# A nanobody interface with a bacterial ribonuclease P protein

The starting design is a 124-residue nanobody (VHH) that lies with its long CDR3 loop alongside a strand of the target, the ribonuclease P protein component from Micrococcales. All structures here are models, so every effect on binding is a prediction rather than a measurement.

Target sequence: MVVVQMRTHSMTDPGPTRVGFVVSKAVGDAVTRNRVKRILRHAVAARLSQIGEGQDIVIRALPSASHGVSTTGSRRLRAEVDTLLDRVCESSPSRPSPLVSR

Starting design: QVQLQESGGGLVQAGGSLKLSCTASGLISSIDIMGWFRQIARKKREFVASINIRSGTTNYLDSVKGRFIISRDDAKNTLYLQMNSLKPEDTAVYYCAALRYNYGPDVDSLTLYWGQGTQVTVSS

A model of the two together, with the target as the first chain:
Amino acid sequence: MVVVQMRTHSMTDPGPTRVGFVVSKAVGDAVTRNRVKRILRHAVAARLSQIGEGQDIVIRALPSASHGVSTTGSRRLRAEVDTLLDRVCESSPSRPSPLVSR
Amino acid sequence: QVQLQESGGGLVQAGGSLKLSCTASGLISSIDIMGWFRQIARKKREFVASINIRSGTTNYLDSVKGRFIISRDDAKNTLYLQMNSLKPEDTAVYYCAALRYNYGPDVDSLTLYWGQGTQVTVSS
Repeated sequence: MVVVQMRTHSMTDPGPTRVGFVVSKAVGDAVTRNRVKRILRHAVAARLSQIGEGQDIVIRALPSASHGVSTTGSRRLRAEVDTLLDRVCESSPSRPSPLVSR
Repeated sequence: QVQLQESGGGLVQAGGSLKLSCTASGLISSIDIMGWFRQIARKKREFVASINIRSGTTNYLDSVKGRFIISRDDAKNTLYLQMNSLKPEDTAVYYCAALRYNYGPDVDSLTLYWGQGTQVTVSS
């Protein structure tokens, strides 16, 4: 349902970590896209402790992410993000942190 | 563009109290959430407490709820963590964090800023 890409900044000027959430019109209407964005933002916010400094991360929703607005689909979407973040961060996961907007 | 500096760490006996400070500078008007994380030796950094800058809504790690109080002084751009009834298991490096969200039609983003950390040691 999603693709995750990560790039580490230069060691001499690491800068803050940035995460982009790309959810195009191919995913669905505005209501669907906003729900998918919210799920993705909350999934990342719960795992900020694992991401650290100096990272650029892009999470791109594929059209199948529209299924993530259902109860079952939302759990699968969150689990997929968790798995992909674990892989790109190259570390054992810690318990997620509940630093959430709204 | 945002810089965070923690202070107030140190050595304290179990049952004691300590107050951490985090001063934010730079483009701070765009910060949405500030919070505290801690790193216990050889473990991953864990969430401790957060405050939403505009609503004042707070969240706490269950094991610190009732003992730790997050607060903010808007005039000084300073985040605080009052730590009471400290236990040896609270020993960690404490990090200040700030989170900025941007919302767009197709793309949302978040930016995460970390401080350098301050050591808290609780002796038995």

Numbering is sequential along each chain, without an antibody scheme. Target residues are labelled as such, and all others are the binder's.

Asp106, Asp108, Leu110 and Leu112 form backbone hydrogen bonds with target Val23, Phe21, Val19 and Thr17, respectively. Asp108 also makes salt bridges to target Lys37 and Arg41, on a neighbouring helix, while Leu110 and Leu112 reach target Val44 and Leu48. Framework residues Phe37 and Phe47 rest against target Leu99.

## 1. I31L+L99I

Ile31, in CDR1, has no stable contact, while Leu99, in CDR3, touches target Leu48 and Leu99. The I31L+L99I change seems to help predicted binding, and this mutant becomes the best design so far.

Leu31 stays unengaged. Ile99 keeps only target Leu48, and Ile33 and Phe37 also leave target Leu99. However, Leu112 gains target Ile51, and Trp114 hydrogen-bonds to that residue's backbone, suggesting that the end of CDR3 seats better.

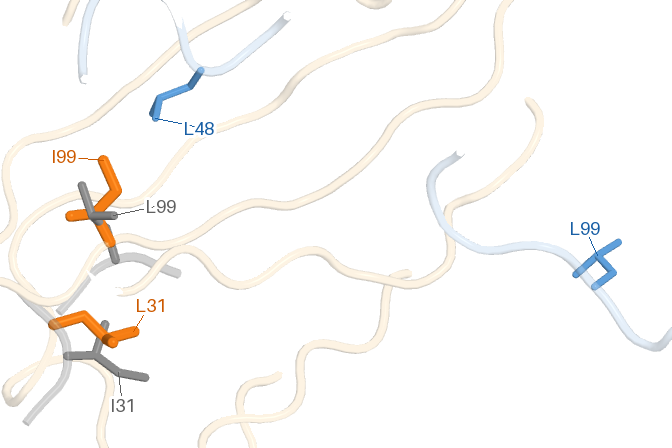
L99I and I31L with target Leu48 and Leu99; in close-ups, old side chains are gray, new ones orange and target residues blue. Dashes in these pictures mark polar contacts in a single prediction; some don't hold up in repeat predictions, and the text doesn't count them.

## 2. G104T+V107E

Gly104 hydrogen-bonds through its backbone to target Lys37, and Val107 lies against target Val22. In the model, G104T+V107E may render the binder far less potent than the best design so far.

The pose moves, and although Glu107 pairs with target Arg18, Thr104 loses its contact. Threonine may be unable to follow a turn that glycine permits.

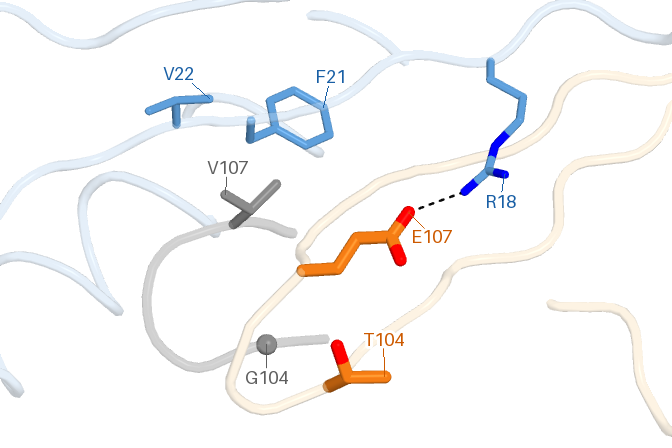
V107E and G104T with target Arg18, Phe21 and Val22.

## 3. D106G+L110F+Y113K

Asp106 bonds to the backbone of target Val23, Leu110 contacts target Val19 and Phe21, and Tyr113 covers target Pro16. The sequence containing D106G+L110F+Y113K is predicted to bind much more loosely.

No reliable pose emerges. Disturbing both ends and the middle of the paired strand may be too much at once.

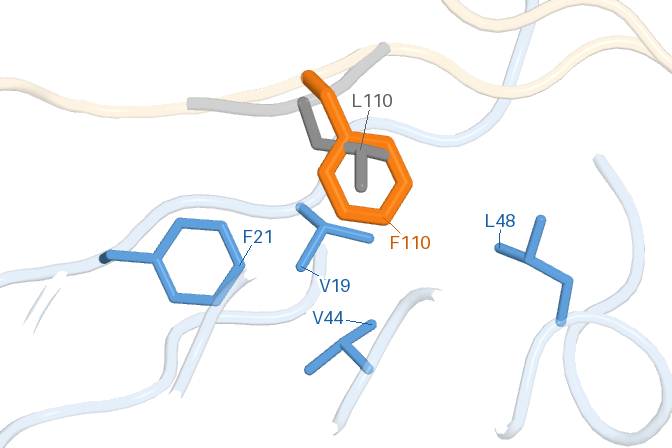
L110F with target Val19, Phe21, Val44 and Leu48.

## 4. I99L+D108L+L112Y

Ile99 touches target Leu48, Asp108 pairs with target Lys37 and Arg41, and Leu112 sits against target Leu48 and Ile51. This change seems to hurt predicted binding severely.

The binder cannot be placed with confidence. Leucine offers no charge to the basic pair, and tyrosine may crowd a site that holds leucine.

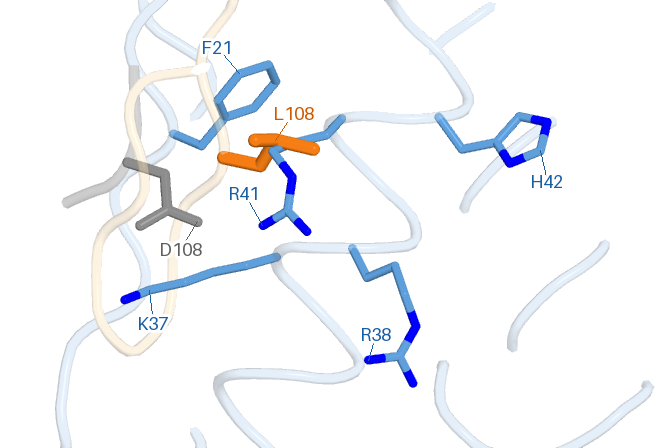
D108L, laid onto the earlier design's pose, with target Phe21, Lys37, Arg38, Arg41 and His42.

## 5. D108E+L112S

Asp108 holds the salt bridges to target Lys37 and Arg41, and Leu112 the nonpolar contact with target Leu48 and Ile51. D108E+L112S may leave the binder far less potent, according to the model.

The pose is again uncertain. Glutamate keeps the charge but extends its reach, while serine gives up hydrophobic surface; either could be responsible.

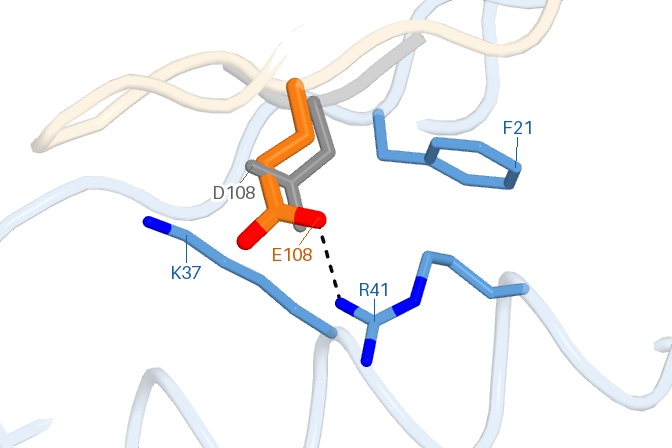
D108E with target Phe21, Lys37 and Arg41.

## 6. T58I+R100E+V107S

Thr58, in CDR2, and Arg100 make no lasting contact, and Val107 touches target Val22. The sequence containing these changes is expected to bind more loosely.

Ile58 and Glu100 remain unengaged, and Ser107 still meets target Val22, so the contacts do not explain the decline.

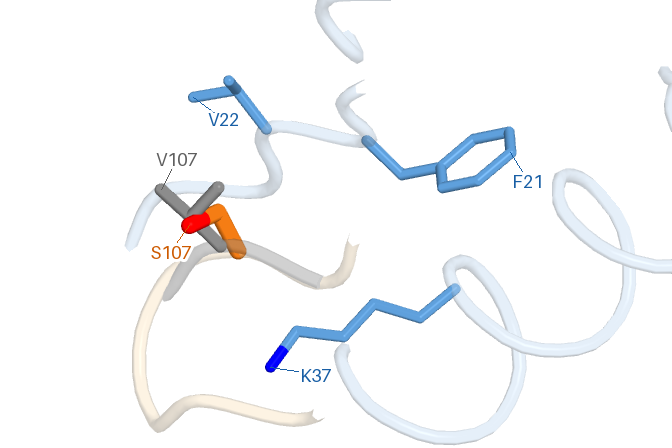
V107S with target Phe21, Val22 and Lys37.

## 7. Y101W+V107T+T111I

Tyr101 rests on target Arg41, Val107 on target Val22, and Thr111 on target Pro16. The change seems to help computed binding, and the mutant becomes the best design so far.

Trp101 spans target Phe21 and Arg41, and Asp108 packs closer to that arginine. Ile111 keeps target Pro16, Thr107 only grazes the surface, and Ile99 and Leu112 lose target Leu48. The larger indole plausibly suits an aromatic and cationic patch, although its contribution is not isolated.

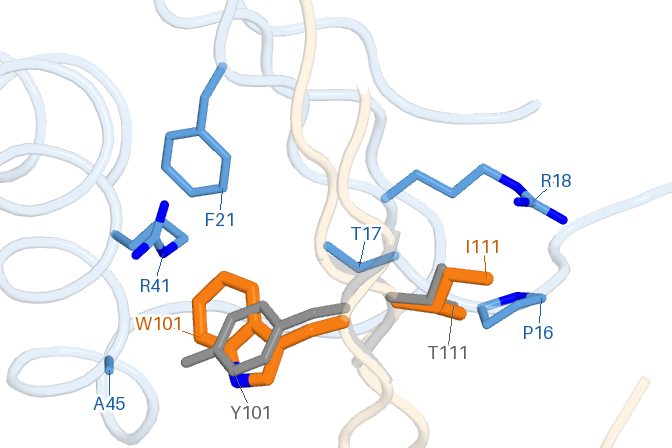
T111I and Y101W with target Pro16, Thr17, Arg18, Phe21, Arg41 and Ala45.

## 8. D106N+T107L+D108W

Asp106 bonds to target Val23, Thr107 skims the surface, and Asp108 engages target Phe21, Lys37 and Arg41. D106N+T107L+D108W may make the modelled binder far less potent.

No dependable pose is found. The mutant removes two negative charges near a basic helix and puts a bulky ring in place of Asp108, probably costing both attraction and fit.

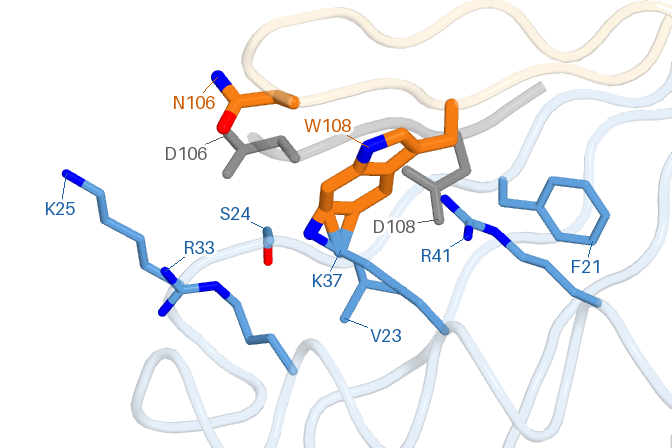
D108W and D106N with target Phe21, Val23, Ser24, Lys25, Arg33, Lys37 and Arg41.

## 9. I53L+W101Y+L110M

Ile53, in CDR2, is unengaged, Trp101 covers target Phe21 and Arg41, and Leu110 contacts target Val19. The sequence containing I53L+W101Y+L110M is predicted to bind about as tightly as the best design so far, which is retained.

Tyr101 loses target Phe21, whereas Met110 adds target Phe21, Val44 and Leu48. Ile99 and Leu112 also regain target Leu48. A gain at position 110 may offset a loss at 101.

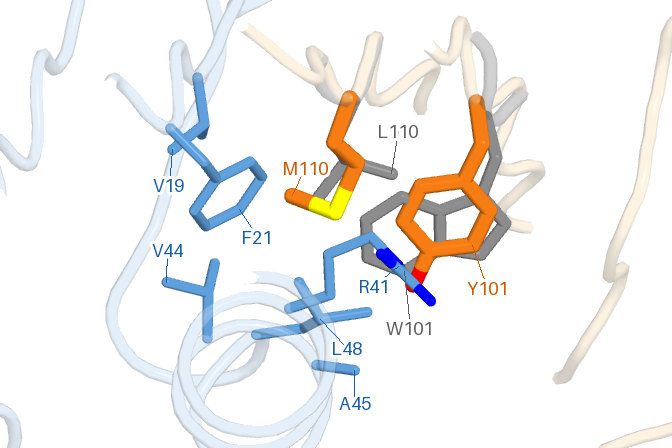
L110M and W101Y with target Val19, Phe21, Arg41, Val44, Ala45 and Leu48.

## 10. I33D+N102E+L110M

Ile33, in CDR1, and Asn102 lack stable contacts, while Leu110 touches target Val19. The change seems to help predicted binding, making this the best design so far.

Glu102 forms a salt bridge with target Arg18, although Arg100 now lies near that same positive charge. Met110 reaches target Val19, Val44 and Leu48, Phe37 and Ile99 gain target Leu48, and Asp33 brushes target Ser101. The new charge pair and a flexible chain filling the space between strand and helix probably both contribute.

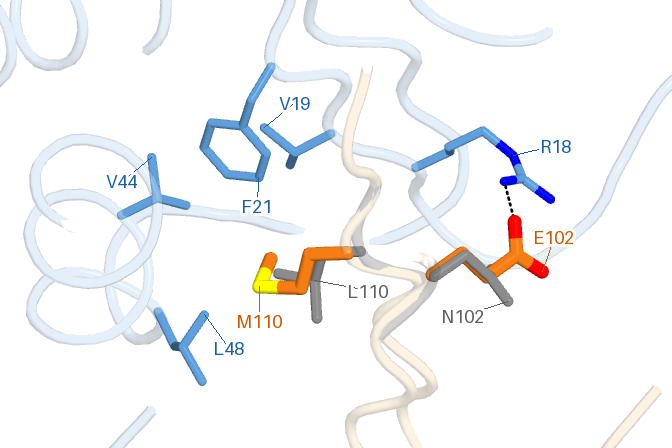
L110M and N102E with target Arg18, Val19, Phe21, Val44 and Leu48.

## 11. S50D+D106G+L112F

Ser50, in CDR2, grazes target Leu99, Asp106 bonds to target Val23, and Leu112 meets target Leu48 and Ile51. S50D+D106G+L112F may render the binder far less potent in the prediction.

The backbone bonds survive, but Phe112 loses target Ile51 and Glu102 parts from target Arg18. A rigid ring may fit poorly at 112, and glycine may loosen the loop.

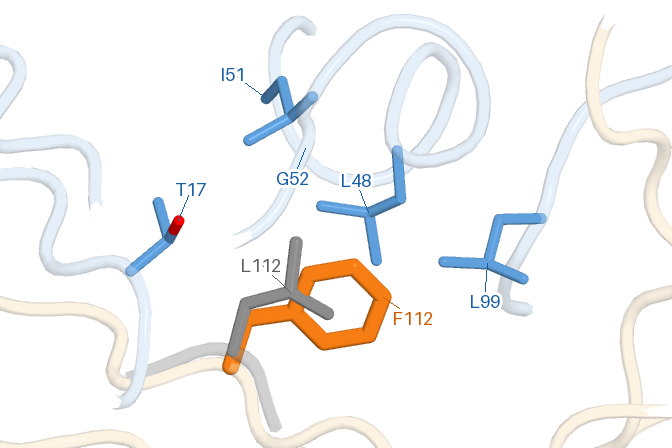
L112F with target Thr17, Leu48, Ile51, Gly52 and Leu99.

## 12. I99L+D106N+Y113S

Ile99 touches target Leu48, Asp106 pairs with the backbone of target Val23, and Tyr113 covers target Pro16. The sequence containing these changes binds more loosely in the model.

Asn106 keeps its bond, but Leu99 moves to target Val100, Leu112 loses target Leu48, and Ser113 scarcely reaches the proline. Thinner nonpolar packing is a likely cause.

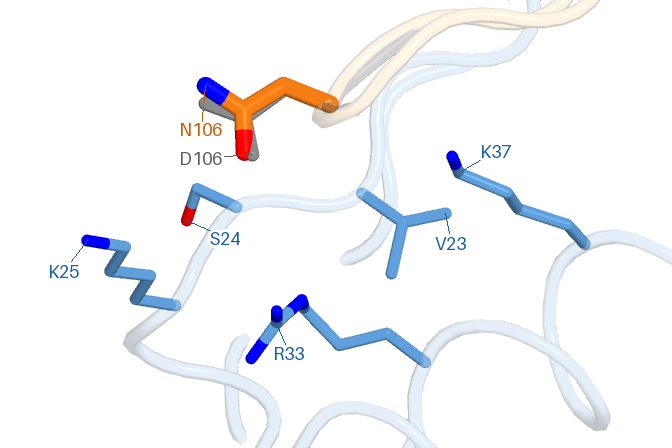
D106N with target Val23, Ser24, Lys25, Arg33 and Lys37.

## 13. D32Q+T107F

Asp32, in CDR1, is unengaged, and Thr107 lightly touches target Phe21, Val22 and Lys37. The D32Q+T107F change seems to hurt predicted binding greatly.

Gln32 finds no partner. Phe107 settles on target Val22, but the salt bridge between Glu102 and target Arg18 disappears, perhaps because the ring displaces the loop.

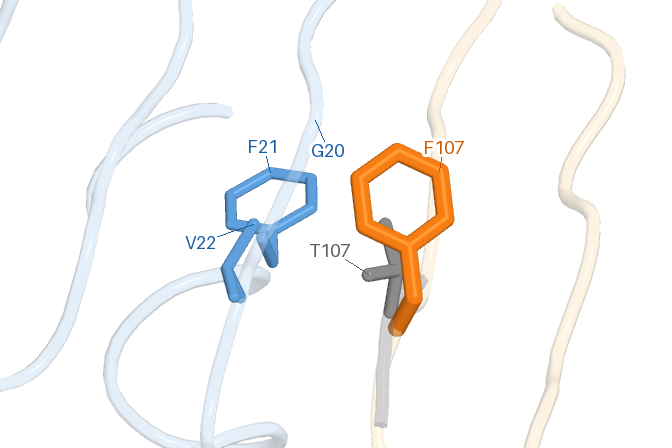
T107F with target Gly20, Phe21 and Val22.

## 14. R100W+W101Y+T107S

Arg100 lies near target Arg18, Trp101 now contacts target Phe21, Arg41, Ala45 and Arg102, and Thr107 skims the strand. R100W+W101Y+T107S may lower the binder's computed potency.

Trp100 removes the like-charge pairing but touches nothing stably, and Ser107 meets target Val22. Tyr101 retains only target Arg41, and this reduced coverage probably outweighs any relief of repulsion.

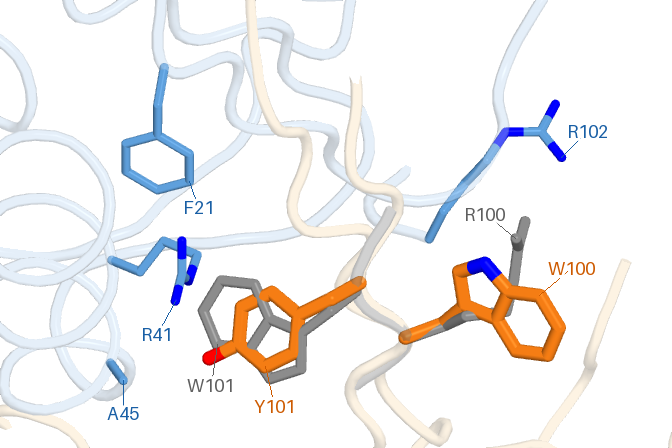
W101Y and R100W with target Phe21, Arg41, Ala45 and Arg102.

## 15. T107K+D108N

Thr107 makes glancing contacts beside Asp108, which bridges to target Lys37 and Arg41. The sequence containing T107K+D108N is expected to bind more loosely.

Lys107 is unengaged, and Asn108 keeps target Phe21 but neither salt bridge. The binder shifts, and residues 104 to 106 lose their hydrogen bonds to target Lys37 and Val23. Since asparagine resembles aspartate in size, charge appears to help secure this turn.

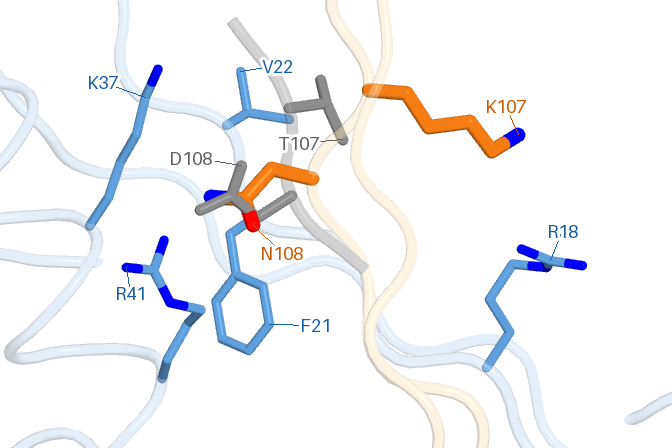
D108N and T107K with target Arg18, Phe21, Val22, Lys37 and Arg41.

## 16. D106E+T107P+L112V

Asp106 bonds to target Val23, Thr107 grazes the strand, and Leu112 contacts target Leu48 and Ile51. The change seems to hurt modelled binding.

In an altered pose, Glu106 disengages, Gly104 and Pro105 release target Lys37, and the shorter Val112 misses target Ile51. Pro107 touches target Val22, but its constrained backbone may distort the turn.

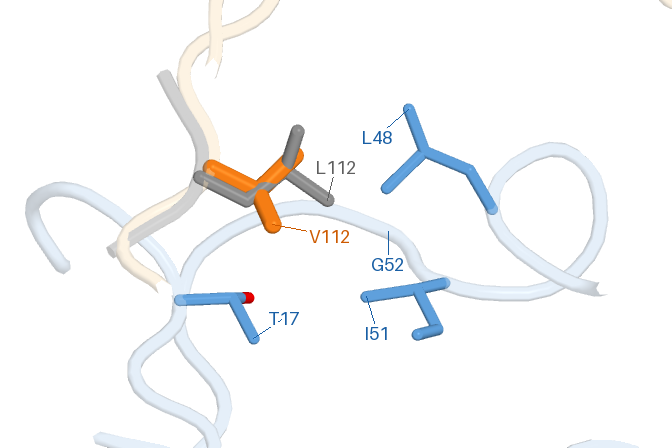
L112V with target Thr17, Leu48, Ile51 and Gly52.

## 17. D32Y+R54D+M110F

Asp32 and Arg54, in CDR2, have no stable partners, while Met110 lies against target Val19, Val44 and Leu48. D32Y+R54D+M110F may reduce predicted potency.

Tyr32 and Asp54 stay unengaged. Phe110 keeps the methionine's contacts and adds target Phe21, while Trp101 loses target Ala45. The ring may crowd its surroundings, but the contacts give no clear explanation.

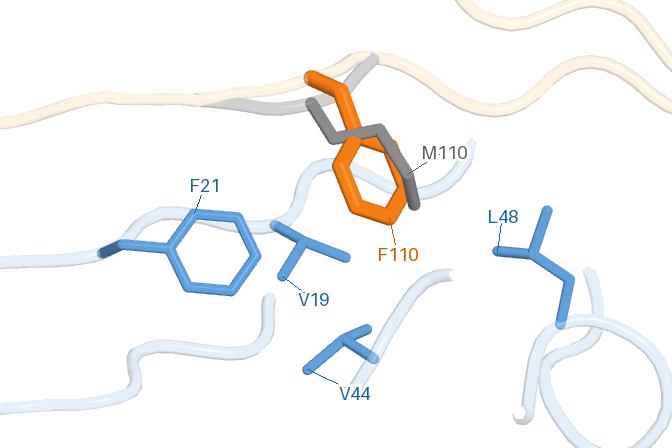
M110F with target Val19, Phe21, Val44 and Leu48.

## 18. S50D+D108E+S109R

Ser50 brushes target Leu99, Asp108 pairs with target Lys37 and Arg41, and Ser109 skims target residues 18 to 21. The sequence containing these changes is predicted to bind much more loosely.

The binder repositions, Asp50 has no partner, and Glu108 bridges only to target Arg41. Arg109 approaches target Arg18, which loses its pairing with Glu102. Repulsion and an overlong acid probably compound each other.

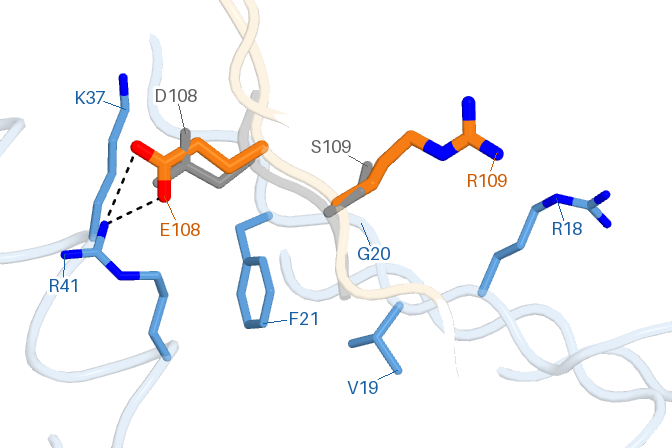
D108E and S109R with target Arg18, Val19, Gly20, Phe21, Lys37 and Arg41.

## 19. W101L+L112M+Y113P

Trp101 covers the patch around target Arg41, Leu112 meets target Leu48 and Ile51, and Tyr113 rests on target Pro16. The change seems to hurt computed binding badly.

Met112 adds packing on target Thr17 and Val44, but Leu101 keeps only target Arg41 and Pro113 hardly reaches its partner. Met110 loses packing on target Val19, and Glu102 leaves target Arg18. Removing both aromatic rings probably costs more than methionine recovers.

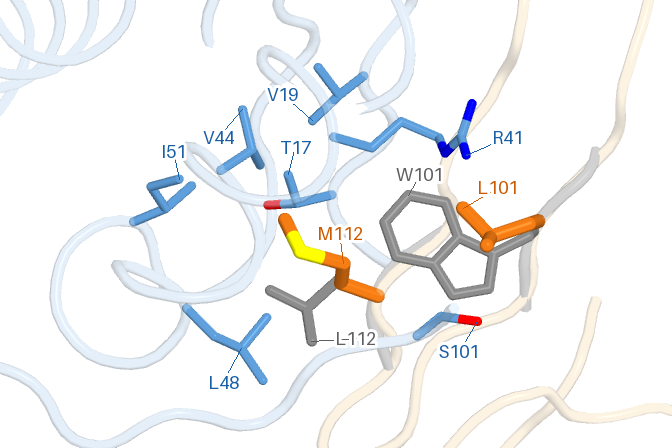
L112M and W101L with target Thr17, Val19, Arg41, Val44, Leu48, Ile51 and Ser101.

## The resulting design

The best design overall is mutant 10, carrying I31L+I33D+L99I+Y101W+N102E+V107T+L110M+T111I. It has a confidently modelled interface and is predicted to bind far better than the starting design.

Final sequence: QVQLQESGGGLVQAGGSLKLSCTASGLISSLDDMGWFRQIARKKREFVASINIRSGTTNYLDSVKGRFIISRDDAKNTLYLQMNSLKPEDTAVYYCAAIRWEYGPDTDSMILYWGQGTQVTVSS

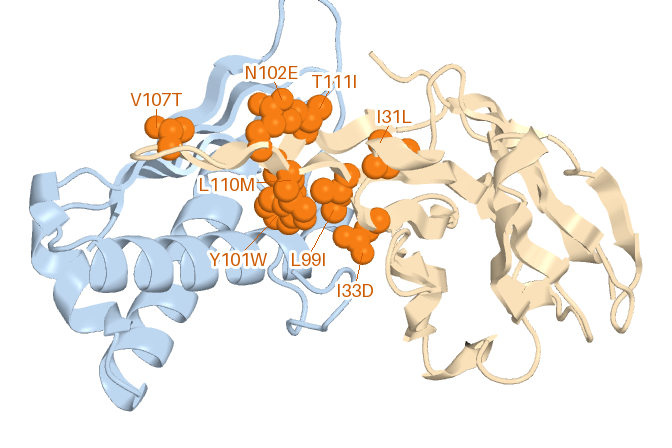
The final complex, with the target pale blue, the binder pale orange and side chains that differ from the start as orange spheres.

## What the target wants from a binder

The predictions favor a CDR3 whose backbone pairs with the target strand at positions 106, 108, 110 and 112, with Gly104 and Pro105 holding target Lys37. Because every mutant combines changes, side-chain preferences remain inferences.

The basic residues favor well-placed acids: Asp108 for target Lys37 and Arg41, and Glu102 for target Arg18. Every mutant that replaces Asp108 fares worse, even with glutamate, and each modelled loss of the Glu102 bridge accompanies a large decline.

The nonpolar surface favors fit over bulk. Ile99, Met110 and Leu112 gather around target Leu48, Trp101 spans target Phe21 and Arg41, and Ile111 and Tyr113 cover target Pro16. Position 107 appears to suit a compact, branched threonine or valine.

The predictions argue against aromatic rings at 107, 110 or 112, added positive charge at 107 or 109, smaller side chains at 101 or 113, and replacement of Gly104 or Asp106.